A phenylalanine in a surface loop is the landmark of this site on UPF0311 protein LH20_07350, from Alphaproteobacteria. An 89-residue helical minibinder surrounds its ring with side chains from several helices. All structures here are computed models, and every verdict on binding is a prediction drawn from the modelled interface, not a measurement.

Target sequence, possibly one domain of the protein: MTEQNSPPAPPGLESRHLCTVEFDVGGGLIAIGASPFGEQRVGYLTGGRVLGPRIRGEVLPGGGNWPRSGRIGDASVGTFDARAVWKTEEEDLIYLTYTGRSLIPDDVRALFADPARPPVDPSRYYLRVAAVFETASERYRWLNGTLAVGVGEVTDFGVRHVFYEIG

Starting binder, the initial running best: SMDARLDRRRLRNFFENILEALKDKNSPENIRRKEAAREMLREIDKMNEEELAEATRDLRGFLQRKHPKIFEILPEALQEQFEDILEAI

Co-folded model of the target and the binder:
Amino acid sequence: MTEQNSPPAPPGLESRHLCTVEFDVGGGLIAIGASPFGEQRVGYLTGGRVLGPRIRGEVLPGGGNWPRSGRIGDASVGTFDARAVWKTEEEDLIYLTYTGRSLIPDDVRALFADPARPPVDPSRYYLRVAAVFETASERYRWLNGTLAVGVGEVTDFGVRHVFYEIG
Amino acid sequence: SMDARLDRRRLRNFFENILEALKDKNSPENIRRKEAAREMLREIDKMNEEELAEATRDLRGFLQRKHPKIFEILPEALQEQFEDILEAI
Repeated sequence: MTEQNSPPAPPGLESRHLCTVEFDVGGGLIAIGASPFGEQRVGYLTGGRVLGPRIRGEVLPGGGNWPRSGRIGDASVGTFDARAVWKTEEEDLIYLTYTGRSLIPDDVRALFADPARPPVDPSRYYLRVAAVFETASERYRWLNGTLAVGVGEVTDFGVRHVFYEIG
Repeated sequence: SMDARLDRRRLRNFFENILEALKDKNSPENIRRKEAAREMLREIDKMNEEELAEATRDLRGFLQRKHPKIFEILPEALQEQFEDILEAI
């Protein structure tokens, strides 16, 4: 019996908590309908807040998400194409963009159909975004070189992401 | 505090959107829904910081525990607002 040689594993990916963001989605998605490029919707942000010891503030209205959706087996898959501006407690402005993926099994999606439902455990679905930031703030200049991954949870008002900076 | 002001604005916007969506709907059931939303708006204006934080963290659970009569009347309207969120993800 010959011994198997494996290459060394790559280094682990380091991450560090950045902040928690609560995005408030305004009333109703705008359904563009079926174009030659597929089904497109638009959801505008009406507000939200940024929480954490490193960054605190509010989400300004006027941003949004341009999602698309599809299917993988018995689950819905979604994309994100989103833009937002944060105003911090220090009055600094941070512009962010993010893209991402959702994967929601049909049996989990069915749980959301009950208006009296208990909270759905976020481990039952997949909601992940990747964000980059732009700011002229001296206090937050380090964000300009940051890539963050958000772990998302559906809320009654929109979506909450716990953001982790990568590396 | 700023957090309390933002929480109150978020909650008020939510129920004001329900009223706007129902403004031209005058069935007896929709009249009751509008009255429940207006009652909730009055309650939101009275909430302290702890109540505001609790409600914004888990609106559905908060209503079930603290305002069960409102929750009984509004579940369809709450669900309609929520389904737009689901379609965005």

## Trial 1: D58→I

Binder D58 lies in a loop, close to the like charge of target D156. Substituting isoleucine has a strongly negative predicted effect, and the variant finds no reliable position on the target. The contacts do not explain this, since a repulsion is removed. The loop may need a small polar residue to hold its shape.

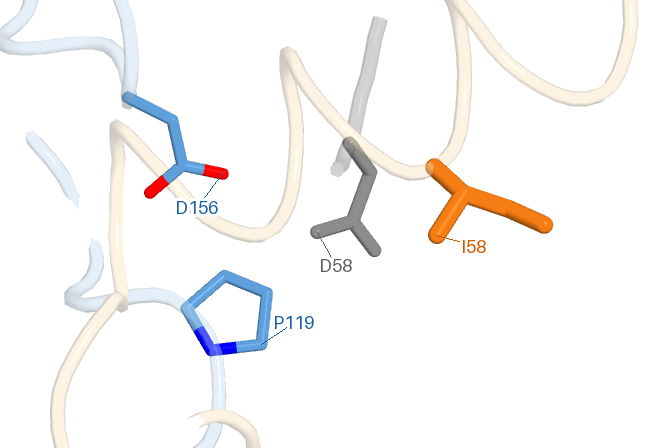
D58→I is laid onto the earlier design's pose, with the old side chain gray, the new one orange, and target P119 and D156 blue. Throughout, dashed lines are the polar contacts of just the one model drawn; only those that persist from model to model count as bonds in the text.

## Trial 2: F14→W

In binder helix 1, F14 rests against the landmark, target F157. With tryptophan in its place, the predicted effect is neutral, and F14 stays. The larger ring keeps that contact and adds a hydrogen bond to the target backbone at D156, which perhaps only replaces a bond to water.

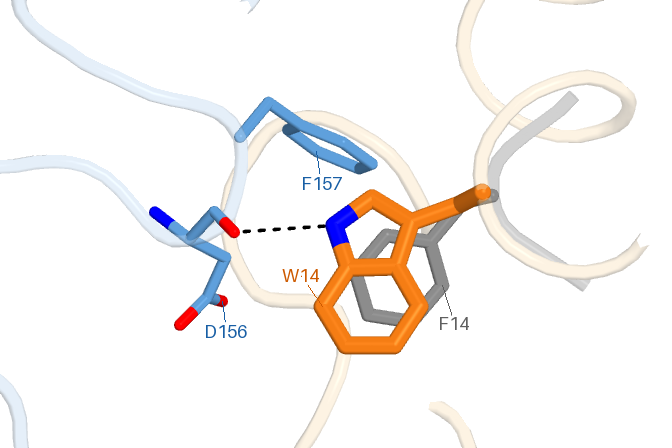
F14→W is shown with target D156 and F157.

## Trial 3: D58→L

Leucine replaces the binder's loop aspartate near target D156. The predicted effect is strongly negative, with no dependable model of the complex. Leucine lacks isoleucine's branch next to the backbone, so their shared result suggests that the trouble lies in exchanging aspartate for a hydrophobic residue.

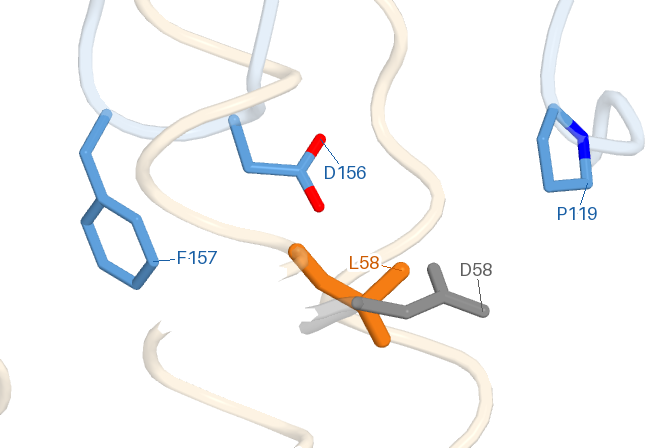
D58→L is laid onto the earlier design's pose beside target P119, D156 and F157.

## Trial 4: Q79→L

Q79, in binder helix 5, hydrogen-bonds to target R117 and the F112 backbone while touching A113 and P115. Leucine here brings a large negative predicted effect, and the binder cannot be placed with confidence. A purely hydrocarbon side chain may leave polar groups on this part of the target without partners.

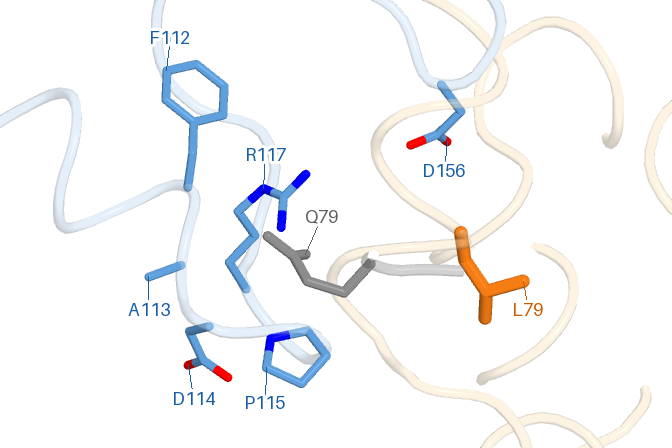
Q79→L is laid onto the earlier design's pose near target F112, A113, P115 and R117.

## Trial 5: N17→D

N17, in binder helix 1, only grazes target G27. The predicted effect of aspartate is positive, and the variant becomes the running best. D17 settles against G27 and hydrogen-bonds to its backbone. Glycine leaves the main chain accessible, which plausibly suits a short, strong hydrogen-bond acceptor. Elsewhere, binder D3 gains a salt bridge to target R49, while binder R60 loses its bridge to target D156.

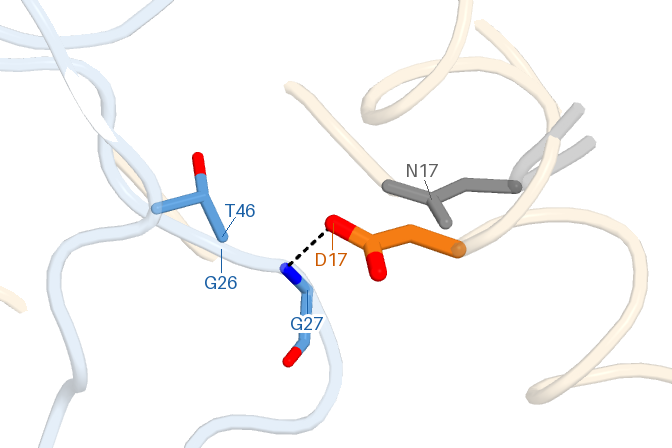
N17→D appears with target G26, G27 and T46.

## Trial 6: D84→R

Binder D84, in helix 5, hydrogen-bonds to the backbone of target G28 and leans on L29. Reversing its charge with arginine has a strongly positive predicted effect, so R84 joins D17 in the running best.

R84 keeps the L29 contact, loses the hydrogen bond and forms no salt bridge, so its own contacts do not explain the gain. Farther off, binder Q79 and F82 gain packing against target P115 and D156 respectively. One possibility is that breaking up the binder's acidic cluster of E83, D84 and E87 steadies the helix.

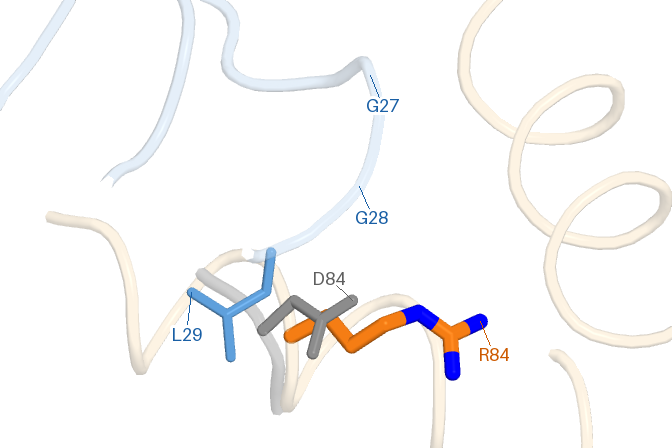
D84→R is shown beside target G27, G28 and L29.

## Trial 7: E83→D

E83, in binder helix 5, brushes target F112 and A113. When it is shortened to aspartate, the predicted effect is neutral, and glutamate is retained. D83 touches the same residues just as lightly, suggesting that little depends on this acid's reach.

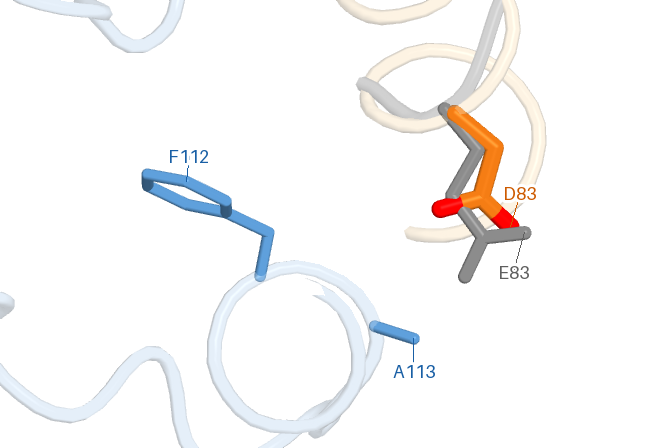
E83→D appears next to target F112 and A113.

## Trial 8: D17→M

Methionine replaces binder D17, which lies against target G26 and hydrogen-bonds to the G27 backbone. The predicted effect is negative, and D17 stays. M17 touches both glycines but loses the hydrogen bond, and the bond from binder N13 to target T46 also disappears. Aspartate's advantage over both asparagine and methionine suggests that this loop favors a charged acceptor.

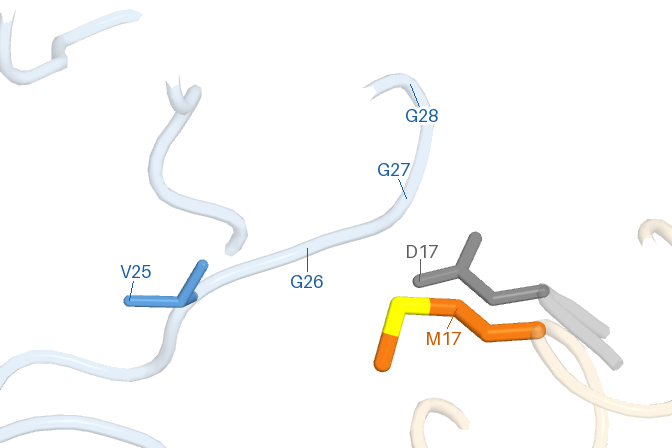
D17→M is drawn with target V25, G26, G27 and G28.

## Trial 9: Q79→R

In the running best, binder Q79 hydrogen-bonds to the target's F112 backbone and touches P115. Arginine proves neutral in predicted effect and is not carried forward. R79 lies against target A113, while binder R60 takes over bonding to the F112 backbone. Glutamine's particular bond therefore seems dispensable. Polarity may be what separates these residues from leucine, although leucine's result comes from the starting design.

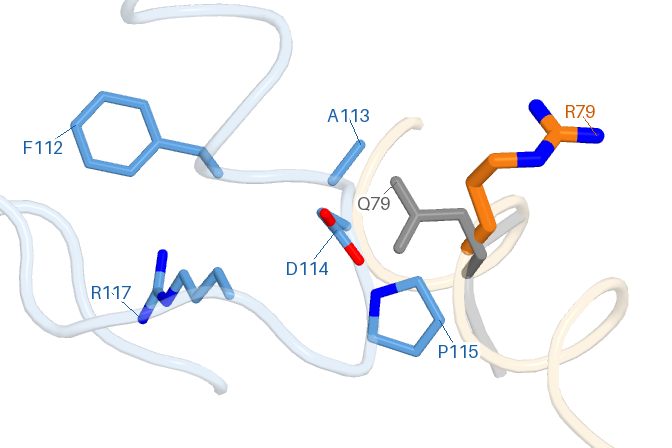
Q79→R is shown along the target stretch from F112 to P115, with R117.

## Trial 10: I85→R

I85, in binder helix 5, packs against target F157. Substituting arginine makes no appreciable predicted difference, so I85 remains. R85 still meets F157, reaches target V25 and G26, and hydrogen-bonds to the V25 backbone. Its long stem probably stands in for isoleucine. The additions may be offset in binder helix 1, where N13 loses its bond to target T46 and D17 its contact with G26.

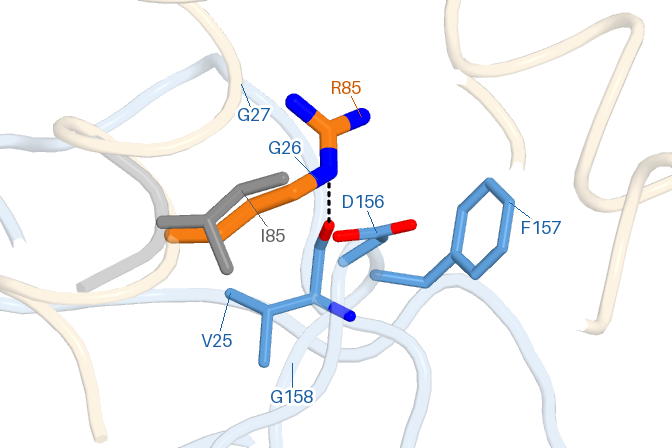
I85→R appears among target V25, G26, F157 and G158.

## Trial 11: A88→E

Near the end of binder helix 5, A88 hydrogen-bonds through its backbone to target N65. For glutamate the predicted effect is negative, and alanine is kept. E88 presses against target V25, L29 and G43, and the N65 bond is gone. The likely cost is a bulkier, charged group in largely nonpolar surroundings with no countercharge.

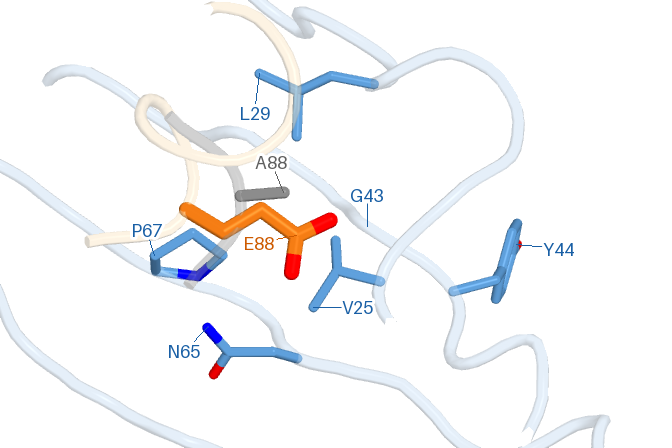
A88→E is drawn with target V25, L29, G43 and N65.

## Trial 12: R10→H

R10, in binder helix 1, forms salt bridges with target E22 and D24, packs against D24 and F157, and sits near the like charge of R49. Histidine has a strongly negative predicted effect, leaving the running best unchanged.

H10 hydrogen-bonds to both acids and touches R49 and F157, but the salt bridges vanish, as does the one between binder D3 and target R49. Shorter and mostly uncharged, histidine probably cannot balance the acidic pair as arginine does.

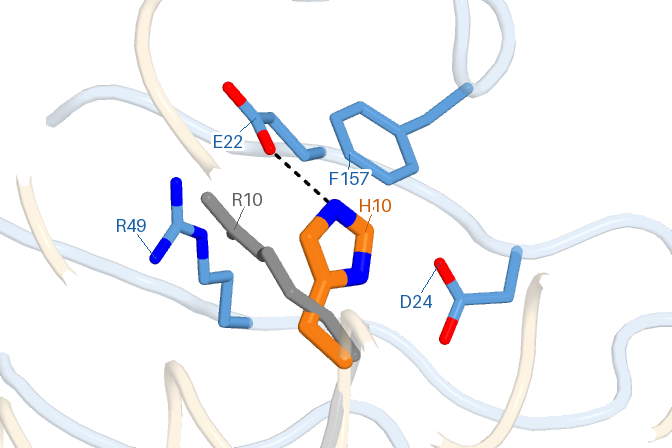
R10→H is shown with target E22, D24, R49 and F157, with the old binder laid onto the new pose.

## Trial 13: M40→L

M40, in binder helix 2, makes no persistent contact with the target. The predicted effect of leucine is neutral, and the substitution is set aside. L40 also stays clear of the interface, so this conservative exchange presumably leaves the binding surface undisturbed.

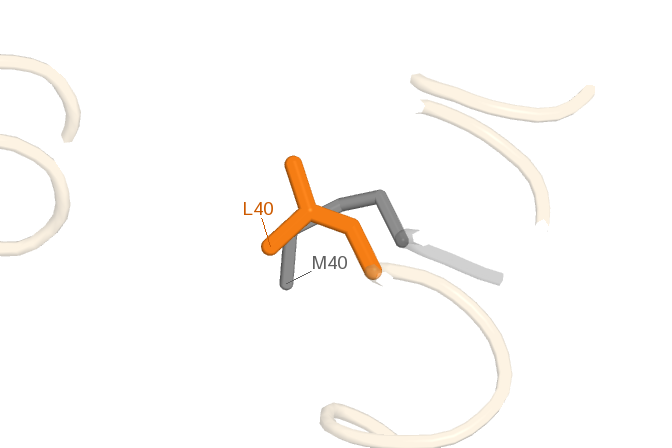
M40→L is shown with no target residue close enough to draw.

## Trial 14: R60→D

Binder R60, in helix 4, hydrogen-bonds to the backbone of target P115 and lies against R117. With aspartate the predicted effect is neutral, and the running best stands. D60 keeps the R117 contact and adds a salt bridge to it, but gives up the P115 bond. Binder E87 also loses its salt bridge to target R109, so gains and losses may cancel.

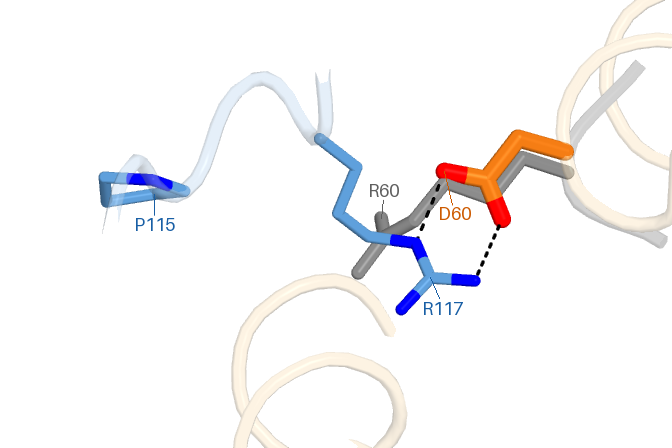
R60→D appears with target P115 and R117.

## Trial 15: I89→V

The binder's terminal I89 nestles against target V154, G158 and V159, with its backbone hydrogen-bonded to N65. Trimming it to valine has a negative predicted effect, and I89 is retained. V89 instead touches target F80, and its backbone bonds to S102 and R109. The smaller side chain seems unable to hold the terminus in the same hydrophobic niche.

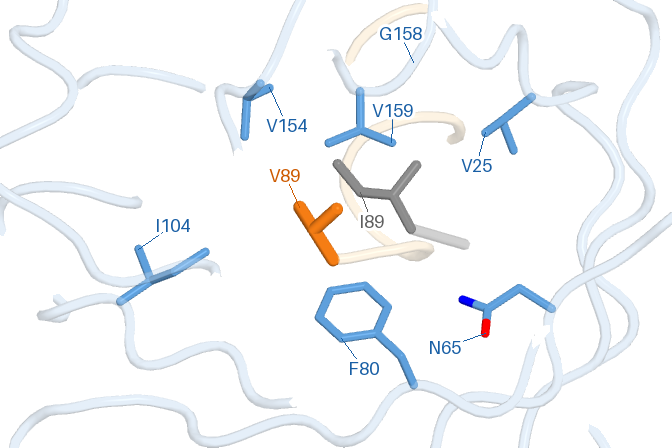
I89→V is drawn among target N65, F80, V154, G158 and V159.

## Trial 16: R60→P

Proline replaces binder R60, which touches target R117 and hydrogen-bonds to the P115 backbone. The predicted effect is positive, making this variant the running best.

P60 fits against target A116 and R117. Neighboring binder L59 gains a backbone hydrogen bond to target D156, and binder F71 meets P115, although binder F82 loses some packing. Since arginine and aspartate fare alike here, charge seems secondary. Proline's compact ring and constrained backbone may instead position this segment favorably.

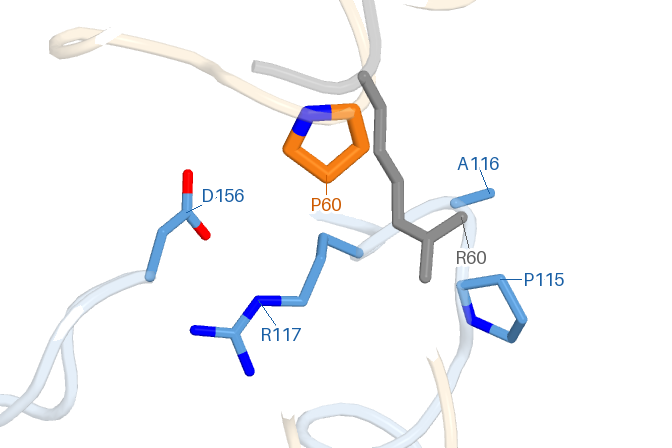
R60→P is shown with target P115, A116, R117 and D156.

## What the target wants

The best design overall carries N17→D, D84→R and R60→P. Their combined predicted effect relative to the start is strongly positive, and the interface is modelled with confidence.

Final binder: SMDARLDRRRLRNFFEDILEALKDKNSPENIRRKEAAREMLREIDKMNEEELAEATRDLPGFLQRKHPKIFEILPEALQEQFERILEAI

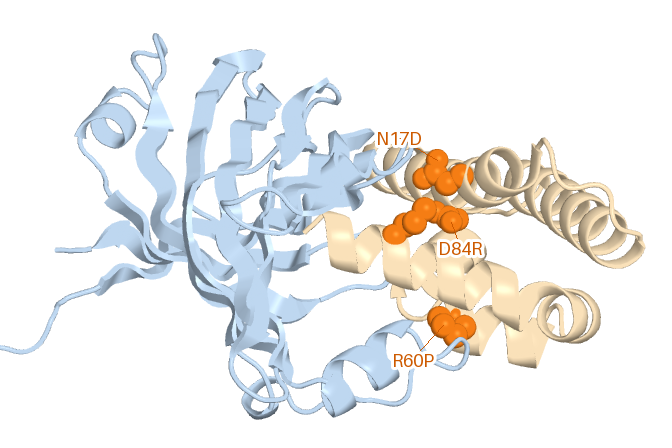
The whole final complex shows the target in pale blue and the binder in pale orange, with side chains that differ from the start as orange spheres.

Along binder helix 1, the predictions favor specific polar partners: arginine at position 10 for target E22 and D24, and aspartate at 17 for the target backbone at G27. In the model, binder D3 and D7 also pair with target R49, and binder R5 and R9 with target E58, though these positions are untested. Binder L11, F14, L59 and I85 enclose target F157, where tryptophan at 14 or arginine at 85 keeps the packing without predicted benefit.

Elsewhere on the binder, the predictions favor aspartate at 58, proline at 60 against target A116 and R117, a long polar side chain at 79, and arginine at 84 beside target L29. At the binder's tip, they prefer a small alanine at 88 and the full bulk of isoleucine at 89, against target V154 and V159.

The substitutions to avoid, by prediction, are branched hydrophobic residues at 58, leucine at 79, histidine at 10, methionine at 17, glutamate at 88 and valine at 89. An added hydrogen bond or salt bridge does not ensure better predicted binding, and each is best weighed against the contacts it displaces.